# Editing an antibody Fv against a Penicillium TUDOR domain protein

The target was the hypervirulence associated protein TUDOR domain-containing protein from Penicillium.

Target sequence: MSDNEVTDKHGNVINYGDYVSTKIRGGTHEGRVEEVITDLQRAEEVGVKNPPKIRFENKDGKMVAHNPGTLEVDETE

Starting Fv, numbered sequentially along each chain: VH: QVQLLQGGAGLLKPSETLSLTCAVYGGSLRGYLWSWIRQPPGKGLEWIGEIFSSGTTKYNPSLESRISISVDTSKNQVFLRVRFVTAADTAVYFCSGQDAFSKDLPAFDIWGQGTMVTVSS VL: DIVMTQSPLSLPVTPGEPASISCRSSQSLQRSNGNSLLVWYLQKPGQAPHLLIYLASKRYSGVPGRFSGSGSGTDFTLKISRVEVEDVGVYYCMQSLQYPLTFGQGTKLEIK

Co-folded model of the target and the binder:
């Protein structure tokens, strides 16, 4: 698996700055990707478990981290 | 309406550190990507880098070793530092914003007035 | 880096006449949904740039209808159907597809 390339639920590559979303219990988390975390040392530094993780700020102001395969990359229309 | 007001150094000597501020009025830092863009006299625009209100940055690789961009959310301000300046850093420096939650506006729609920085030769 | 090339670099125009500015990218700006991530700005004398067109063809709020953008892939055009005196300044294209974000060298529109 490539160190720098992770994909969303549809096989689209997830990059810094992409707009992503996922359904959660009771709603949706969505925002701009701030970090694609693939490395165990980096995951430990930011306090996430089991990389790879995609980190972004949700609309409610909380930083969240989700598995790449649960996300959907939204394209600008 | 969000507005940007810039401040900071105007004239520098070589090797000094350039420090600029961008104050955000009429809104918060949250929800925007904040960028610095510069324009040497008579020349075009160069994107320097950007920052989320969370502090996450992305820099132009051509400048990455010498720059830092930071935010102070309590003061609603964005900062640029450029270390070890030379005459090549002489430019008008703009701060600019992009709505981070707009899927359909991947463009700079908010701009500060610009700050002229001159580095003596 | 994606290189953005504009032509002409200088464009004298008589008020009331049309103007056309070309922007070419070193690689395609088109995404899988068909949209091209190309932006146009105008920098009026003594001012910061301001947004005119995004996604190659969409006018930003408040931009007069005489401005239109077209093109896809690597070749893009900004047109002004009838130039007005307040349209003078330097026009820049920018790509927002990949980092670093890069601009064309600018086209200076002047009234002759």
């Amino acid at each position: 698996m490539s160190d720098n390339e992770v994909t969303d639920k549809h096989g689209n590559v997830i990059n810094y700055g992409d707009y992503v979303s996922t359904k959660i219990r009771g709603g949706t988390h969505e925002g701009r990707v701030e970090e694609v975390i693939t490395d165990l040392q980096r995951a430990e530094e930011v306090g996430v478990k089991n990389p790879p993780k995609i980190r972004f700020e949700n609309k409610d102001g909380k930083m969240v981290a989700h598995n790449p395969g649960t996300l959907e990359v939204d394209e600008t229309e | 309406q969000v507005q940007l007001l810039q401040g900071g150094a105007g004239l520098l000597k070589p090797s000094e550190t350039l420090s600029l501020t961008c104050a955000v009025y009429g809104g918060s830092l949250r929800g925007y990507l904040w960028s610095w863009i510069r324009q040497p006299p008579g020349k075009g625009l160069e994107w320097i880098g950007e920052i989320f209100s969370s502090g996450t940055t992305k820099y132009n690789p051509s400048l990455e070793s010498r720059i830092s961009i930071s935010v102070d959310t309590s003061k609603n301000q964005v900062f640029l530092r450029v270390r070890f300046v030379t005459a090549a850093d002489t430019a008008v420096y703009f701060c600019s914003g992009q709505d981070a939650f707009s899927k359909d506006l991947p463009a700079f729609d908010i701009w500060g007035q610009g700050t002229m920085v001159t580095v003596s030769s | 880096d994606i290189v953005m090339t504009q032509s002409p670099l200088s464009l004298p125009v008589t008020p009331g006449e049309p103007a056309s500015i070309s922007c070419r990218s070193s690689q395609s700006l088109q995404r899988s949904n068909g949209n091209s991530l190309l932006v146009w700005y105008l920098q009026k004398p003594g001012q910061a740039p301001h947004l005119l067109i995004y996604l190659a063809s969409k006018r930003y709020s408040g931009v007069p209808g005489r401005f239109s953008g077209s093109g896809s892939g690597t070749d893009f055009t900004l047109k002004i159907s009838r130039v007005e005196v307040e349209d003078v300044g330097v026009y820049y294209c920018m790509q927002s597809l990949q980092y670093p974000l890069t601009f064309g060298q600018g086209t200076k529109l002047e009234i002759k």

All structures and binding outcomes here are computed predictions, with no measured affinities behind them.

## CDR-H2 and other binding loops

The first variant combined heavy T56Q with light L55H, and per the model it probably lowered affinity. Heavy T56 had both rested against target E34 and hydrogen bonded to it. Glutamine kept the contact but lost the bond, perhaps because its polar group sits at the end of a longer arm. Light 55 only grazed the target's tail before and after, and heavy F101 lost touch with target Y19. The starting design remained the template, the best design so far and the base for further edits.

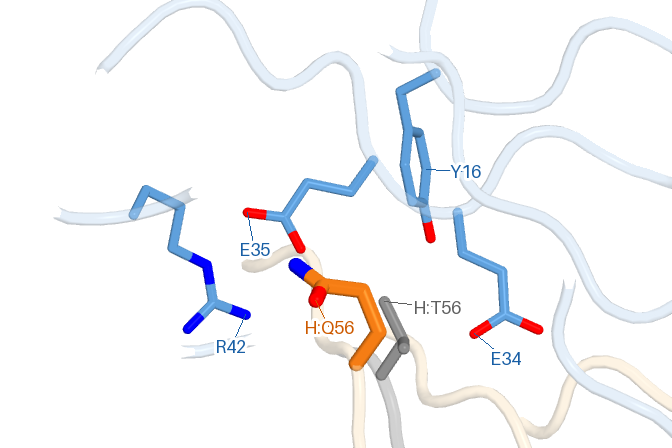
Heavy T56Q near target Y16, E34, E35 and R42, with the old side chain gray, the new one orange and target residues blue. Dashes in these pictures mark polar contacts in a single prediction; the text follows the consensus of the predictions, so the two can differ.

For heavy F52Y with heavy L105V, the predicted effect on binding was strongly unfavorable. Heavy F52 had nestled against target Y16, R32 and E34, while heavy L105 had no lasting contact with the target. The model could not place this variant with confidence, so whether the added hydroxyl or the shorter CDR-H3 side chain was responsible stayed open.

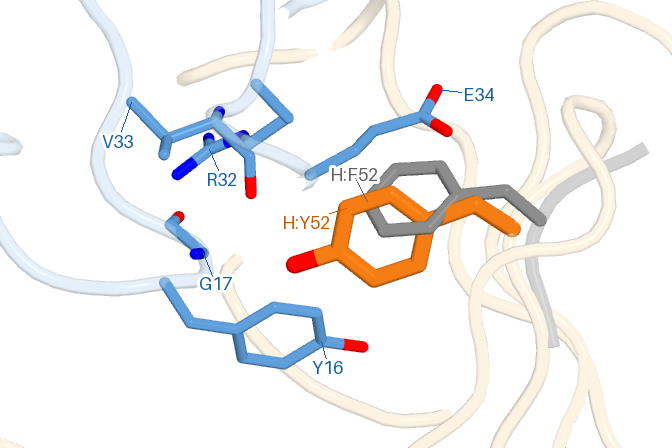
Heavy F52Y, laid onto the earlier design's pose, beside target Y16, R32 and E34.

With heavy R30G and heavy F52S applied, modelled binding was greatly reduced. Again no reliable pose emerged. Heavy R30 had formed a salt bridge with target E57, leaned on target G61 and hydrogen bonded to the backbone of target K59. Glycine removed that side chain while serine removed the ring at heavy 52, so the pair plausibly stripped away two supports at once.

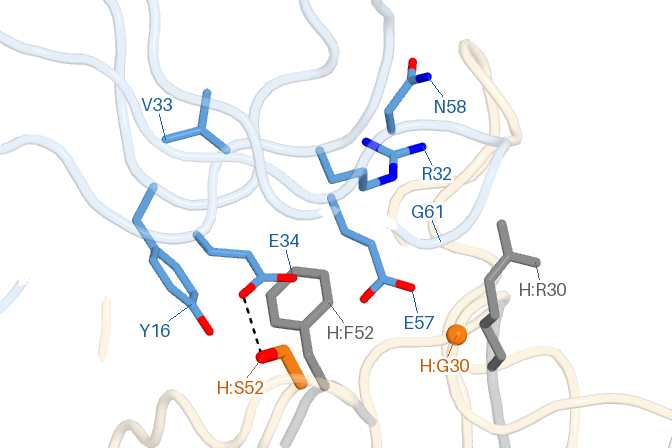
Heavy F52S and R30G with target Y16, R32, E34, E57 and G61.

## CDR-H3 and CDR-H1

Heavy D104L seemed not to matter for predicted binding. The aspartate had only brushed target T76 and E77, and leucine merely brushed E77. Removing a negative charge beside an acidic tail might have been expected to help, but little contact was involved, and light S32 lost its hydrogen bond to target E75. The template did not change.

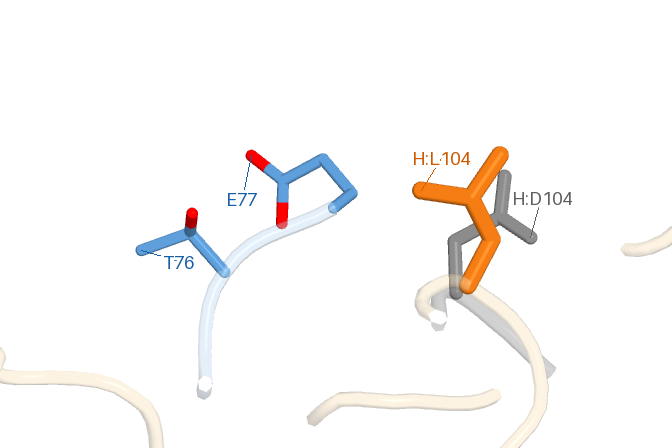
Heavy D104L beside target T76 and E77.

Heavy F101Y and heavy P106R together were predicted to make the Fv bind better. Tyrosine kept the phenylalanine's contacts with target Y19, G31, N58 and K59 and added hydrogen bonds to the backbone of target E57 and N58, as a ring tipped with a hydroxyl can. Proline had made no stable contact, whereas arginine bonded to the backbone of target G17 and lay against target R32 despite their like charges.

Target R32 also traded its bonds to the backbone of heavy A100 and S102 for one to heavy Q98. Neither edit could take sole credit, and both entered the template.

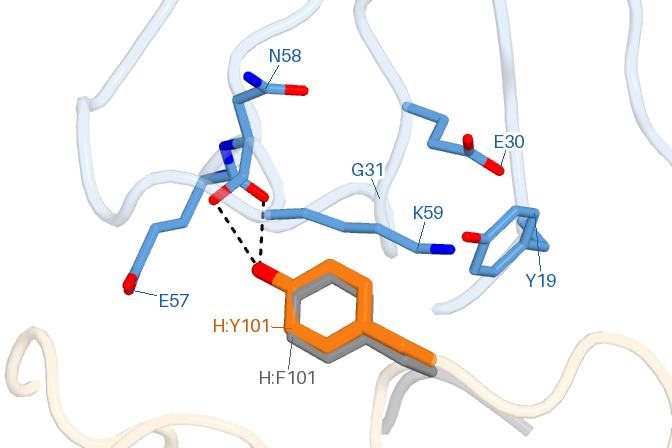
Heavy F101Y among target Y19, G31, E57, N58 and K59.

With heavy Y101R and heavy R106I, the modelled association seemed to deteriorate. Arginine at heavy 101 formed a salt bridge with target E57 but gave up the tyrosine's packing and backbone bonds. Isoleucine at heavy 106 lost the bond to target G17 and hardly reached target R32, which also lost its bond to heavy Q98. One new charge pair apparently could not replace all that, and the template stood.

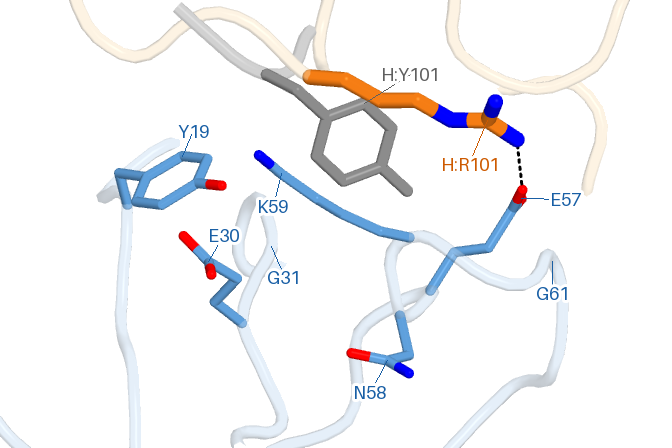
Heavy Y101R near target Y19, G31, E57, N58 and K59.

Per the model, heavy L33Y probably lowered affinity sharply. The leucine had only skimmed target Y16 and R32, yet with tyrosine there the model found no convincing way to seat the Fv. A likely reading is that this position had too little room for a large ring.

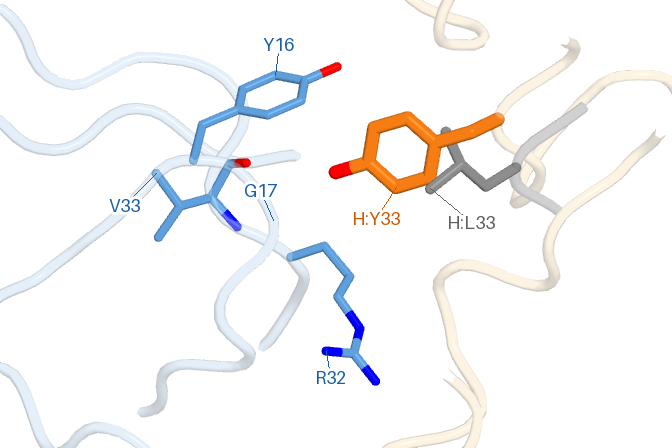
Heavy L33Y next to target Y16, G17, R32 and V33.

The computed effect of heavy L33I with heavy D104L was favorable. Isoleucine, the same size as leucine but branched closer to the backbone, turned a glancing contact into real packing against target R32. Heavy L104 likewise settled against target E77. D104L alone had been neutral, but on an earlier template, so the two contributions could not be separated. Both edits were carried forward.

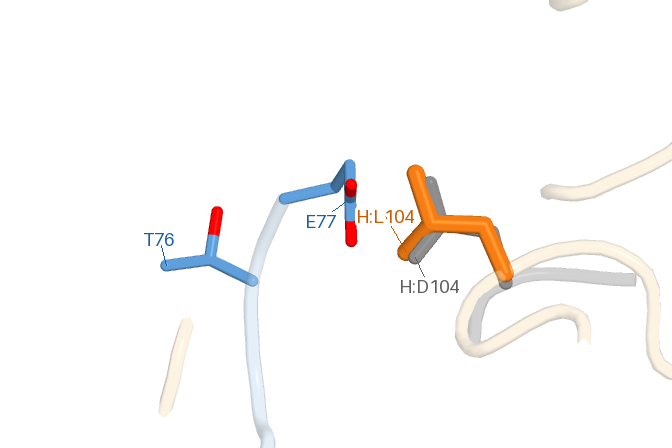
Heavy D104L alongside target T76 and E77.

## Around target E34 and Y16

With heavy T56A applied, binding was predicted to fall steeply. Alanine still touched target E34 but had no hydroxyl to offer its carboxylate. This single edit, consistent with the earlier glutamine variant, suggested that the hydrogen bond was the valuable part of the contact. The template kept its threonine.

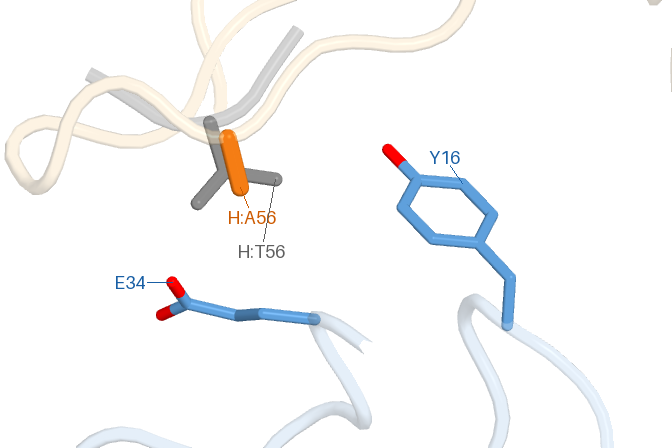
Heavy T56A with target Y16 and E34.

Heavy F52Y paired with heavy T56G seemed to hurt modelled binding badly. Tyrosine preserved the ring's contacts with target Y16, R32 and E34, but glycine lost hold of E34 altogether. Farther away, heavy R30 lost its salt bridge to target E57, and heavy L104 and light S32 let go of the target's tail. Given the alanine result, the missing threonine could have been enough, so tyrosine itself was not clearly at fault.

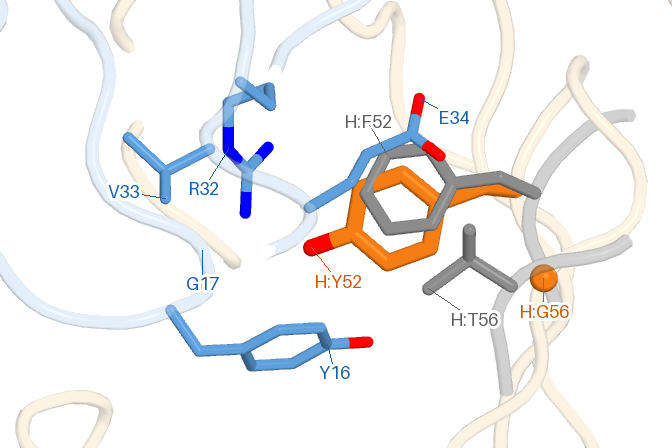
Heavy F52Y and T56G beside target Y16, R32 and E34.

Light Y99R was predicted to leave the Fv binding no differently. Arginine lay against target Y16 as the tyrosine had, plausibly using its long chain and flat guanidinium in place of the ring. Elsewhere, gains and losses appeared to balance: target R32 picked up bonds to the backbone of heavy S102 and K103 while parting from heavy F52 and Q98. The edit was not kept.

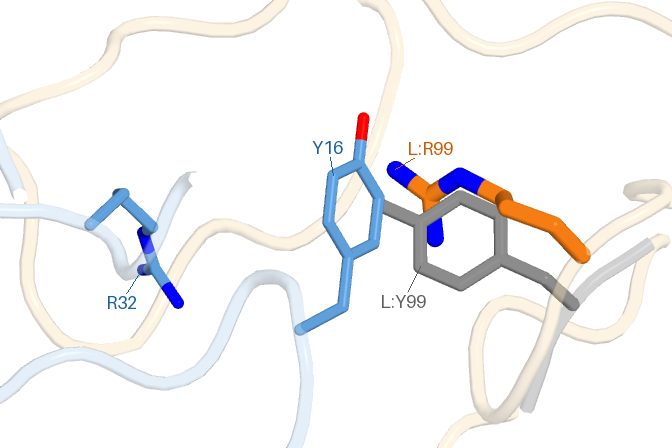
Light Y99R near target Y16 and R32.

With heavy R30F and heavy S54D, the predicted association seemed to weaken. Phenylalanine covered target E57, K59 and G61 but could not supply arginine's polar contacts. Heavy S54 had hydrogen bonded to target E34, whereas aspartate put a negative charge close to both E34 and E57. It did gain a salt bridge with target R55 and contact with target M63, but these apparently fell short of offsetting the pair's costs.

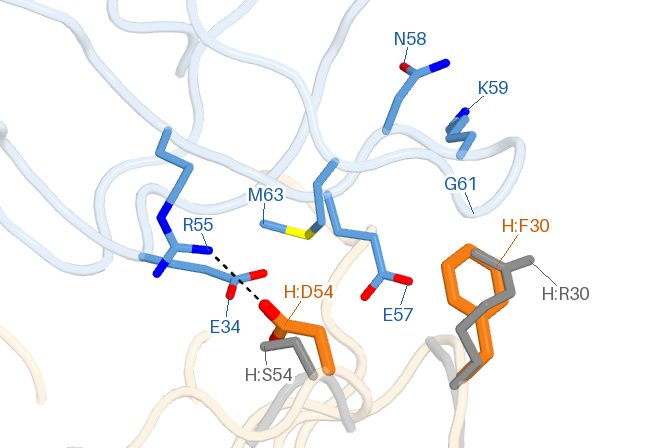
Heavy R30F and S54D among target E34, R55, E57, K59, G61 and M63.

## CDR-H3 and the light chain

Per the model, heavy S53V with heavy K103I probably reduced affinity. Serine had been at the fringe of target E57, and valine made no consistent contact. Isoleucine at heavy 103 touched more of the target, adding T76 and E77 to Y19 and D74, but forfeited the lysine's salt bridge to D74. Light S32 and N33 also lost contact with target E75. Charge pairing may have mattered more here than coverage, although the valine could have contributed.

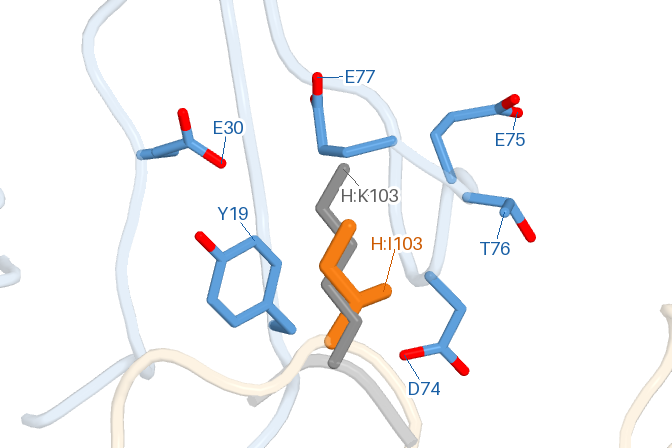
Heavy K103I against target Y19, D74, T76 and E77.

For heavy L104S, the modelled effect on binding was unfavorable. Serine still touched target E77, but heavy Y101 lost its packing on target Y19 and G31 and its bond to the backbone of target E57. Leucine may therefore have helped position CDR-H3 in this template, even though it had offered no advantage over aspartate in the starting design. It stayed in place.

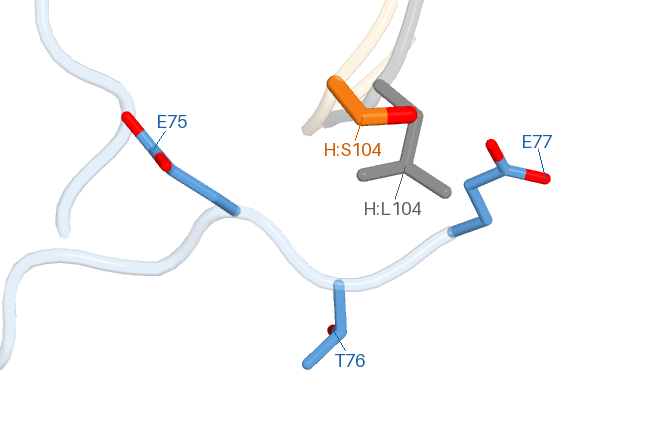
Heavy L104S near target E75, T76 and E77.

With light Y99N applied, predicted binding was much reduced. Asparagine still met target Y16, so the local contact did not explain the drop. Heavy R30, F52 and R106 lost contacts with target E57, R32 and G17, respectively. Since arginine had been tolerated, the position may need a large side chain, aromatic or not, to brace the interface.

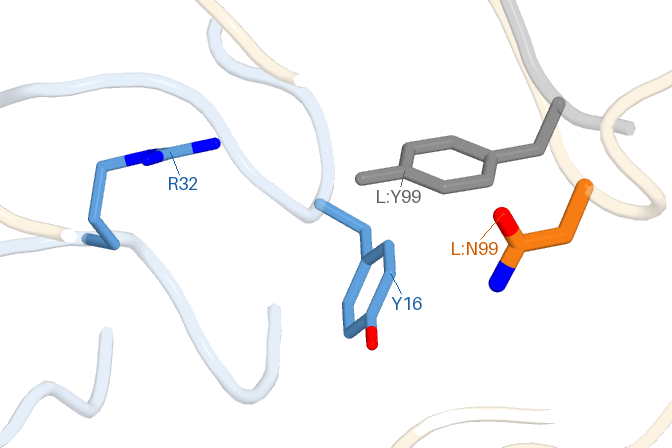
Light Y99N beside target Y16 and R32.

Heavy E50L with light S32K seemed to do serious harm to computed binding. Leucine stayed against target Y16 but lost the glutamate's hydrogen bond to it. Lysine might have looked a natural partner for target E75, yet it lay against target G11 instead, and the serine's bond to E75 was gone. Heavy F52 also slipped off target Y16, and heavy R30 lost packing. The damage could not be assigned to either edit, and neither was kept.

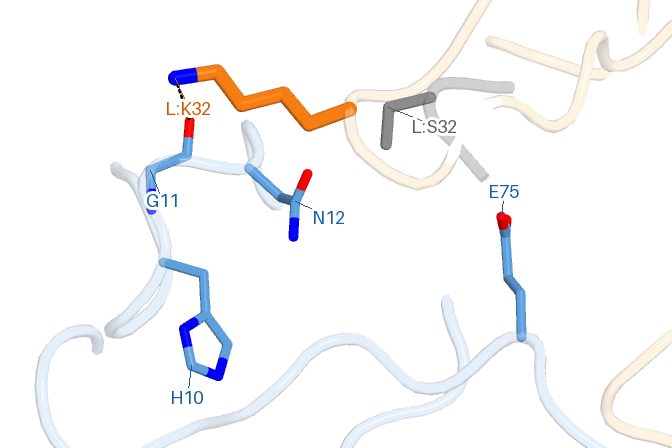
Light S32K with target H10, G11, N12 and E75.

Heavy S102N was predicted to make the Fv bind better. In the template, the serine had no regular contact with the target. With asparagine, the backbone at heavy 102 and 103 hydrogen bonded to target R32, which released heavy Q98. Heavy S53 gained a bond to target E57 and heavy R106 a salt bridge with target D18, while light S32 and N33 lost contact with target E75.

Because the new bond at heavy 102 came from the backbone, asparagine probably acted by shaping the loop. Similar bonds had appeared with light Y99R without benefit, so they were unlikely to be the whole explanation. This variant became the template.

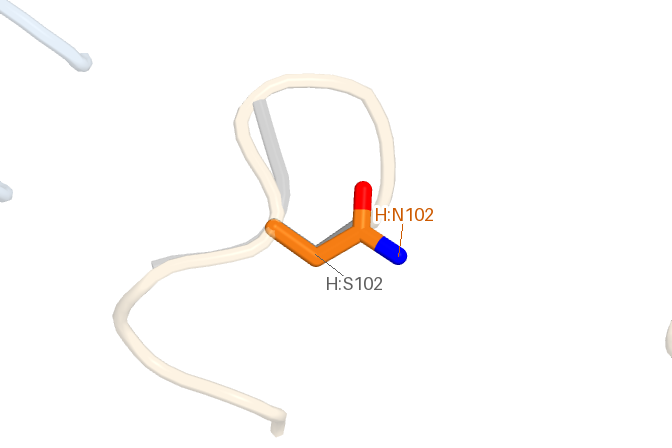
Heavy S102N, with no target residue close enough to be drawn.

## The whole interface

The best design overall carried heavy L33I, F101Y, S102N, D104L and P106R, with the light chain unchanged. It had a confidently modelled interface and was predicted to bind far better than the start.

Final sequence: VH: QVQLLQGGAGLLKPSETLSLTCAVYGGSLRGYIWSWIRQPPGKGLEWIGEIFSSGTTKYNPSLESRISISVDTSKNQVFLRVRFVTAADTAVYFCSGQDAYNKLLRAFDIWGQGTMVTVSS VL: DIVMTQSPLSLPVTPGEPASISCRSSQSLQRSNGNSLLVWYLQKPGQAPHLLIYLASKRYSGVPGRFSGSGSGTDFTLKISRVEVEDVGVYYCMQSLQYPLTFGQGTKLEIK

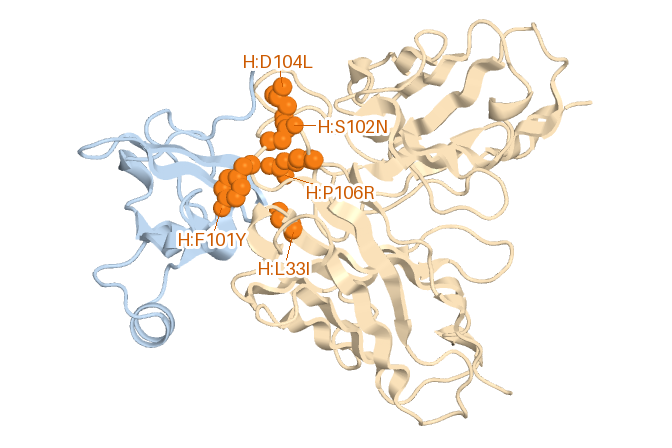
The final complex, with the target pale blue, the binder pale orange and side chains that differ from the start as orange spheres.

Around target Y16, R32 and E34, the predictions favored a close fit backed by hydrogen bonds. The clearest preferences were threonine at heavy 56, a compact branched side chain at heavy 33 and a large one at light 99. Heavy E50, F52 and S54 also carried this patch and heavy R30 held its edge, though these were only edited in pairs.

In CDR-H3, the predictions favored tyrosine at heavy 101 reaching the target's backbone, asparagine at heavy 102 and leucine at heavy 104. Positive residues appeared to suit the acidic surface: in the final model, heavy K103 paired with target D74, heavy R106 and light R31 with target D18 and E75, and light K58 with target E77.

The predictions argued against a bulky ring at heavy 33, losing the hydroxyl at heavy 56, and shrinking light 99 or heavy 104. More tentatively, they disfavored an acid beside target E34 and E57, and trading an established salt bridge or hydrogen bond for nonpolar contact alone.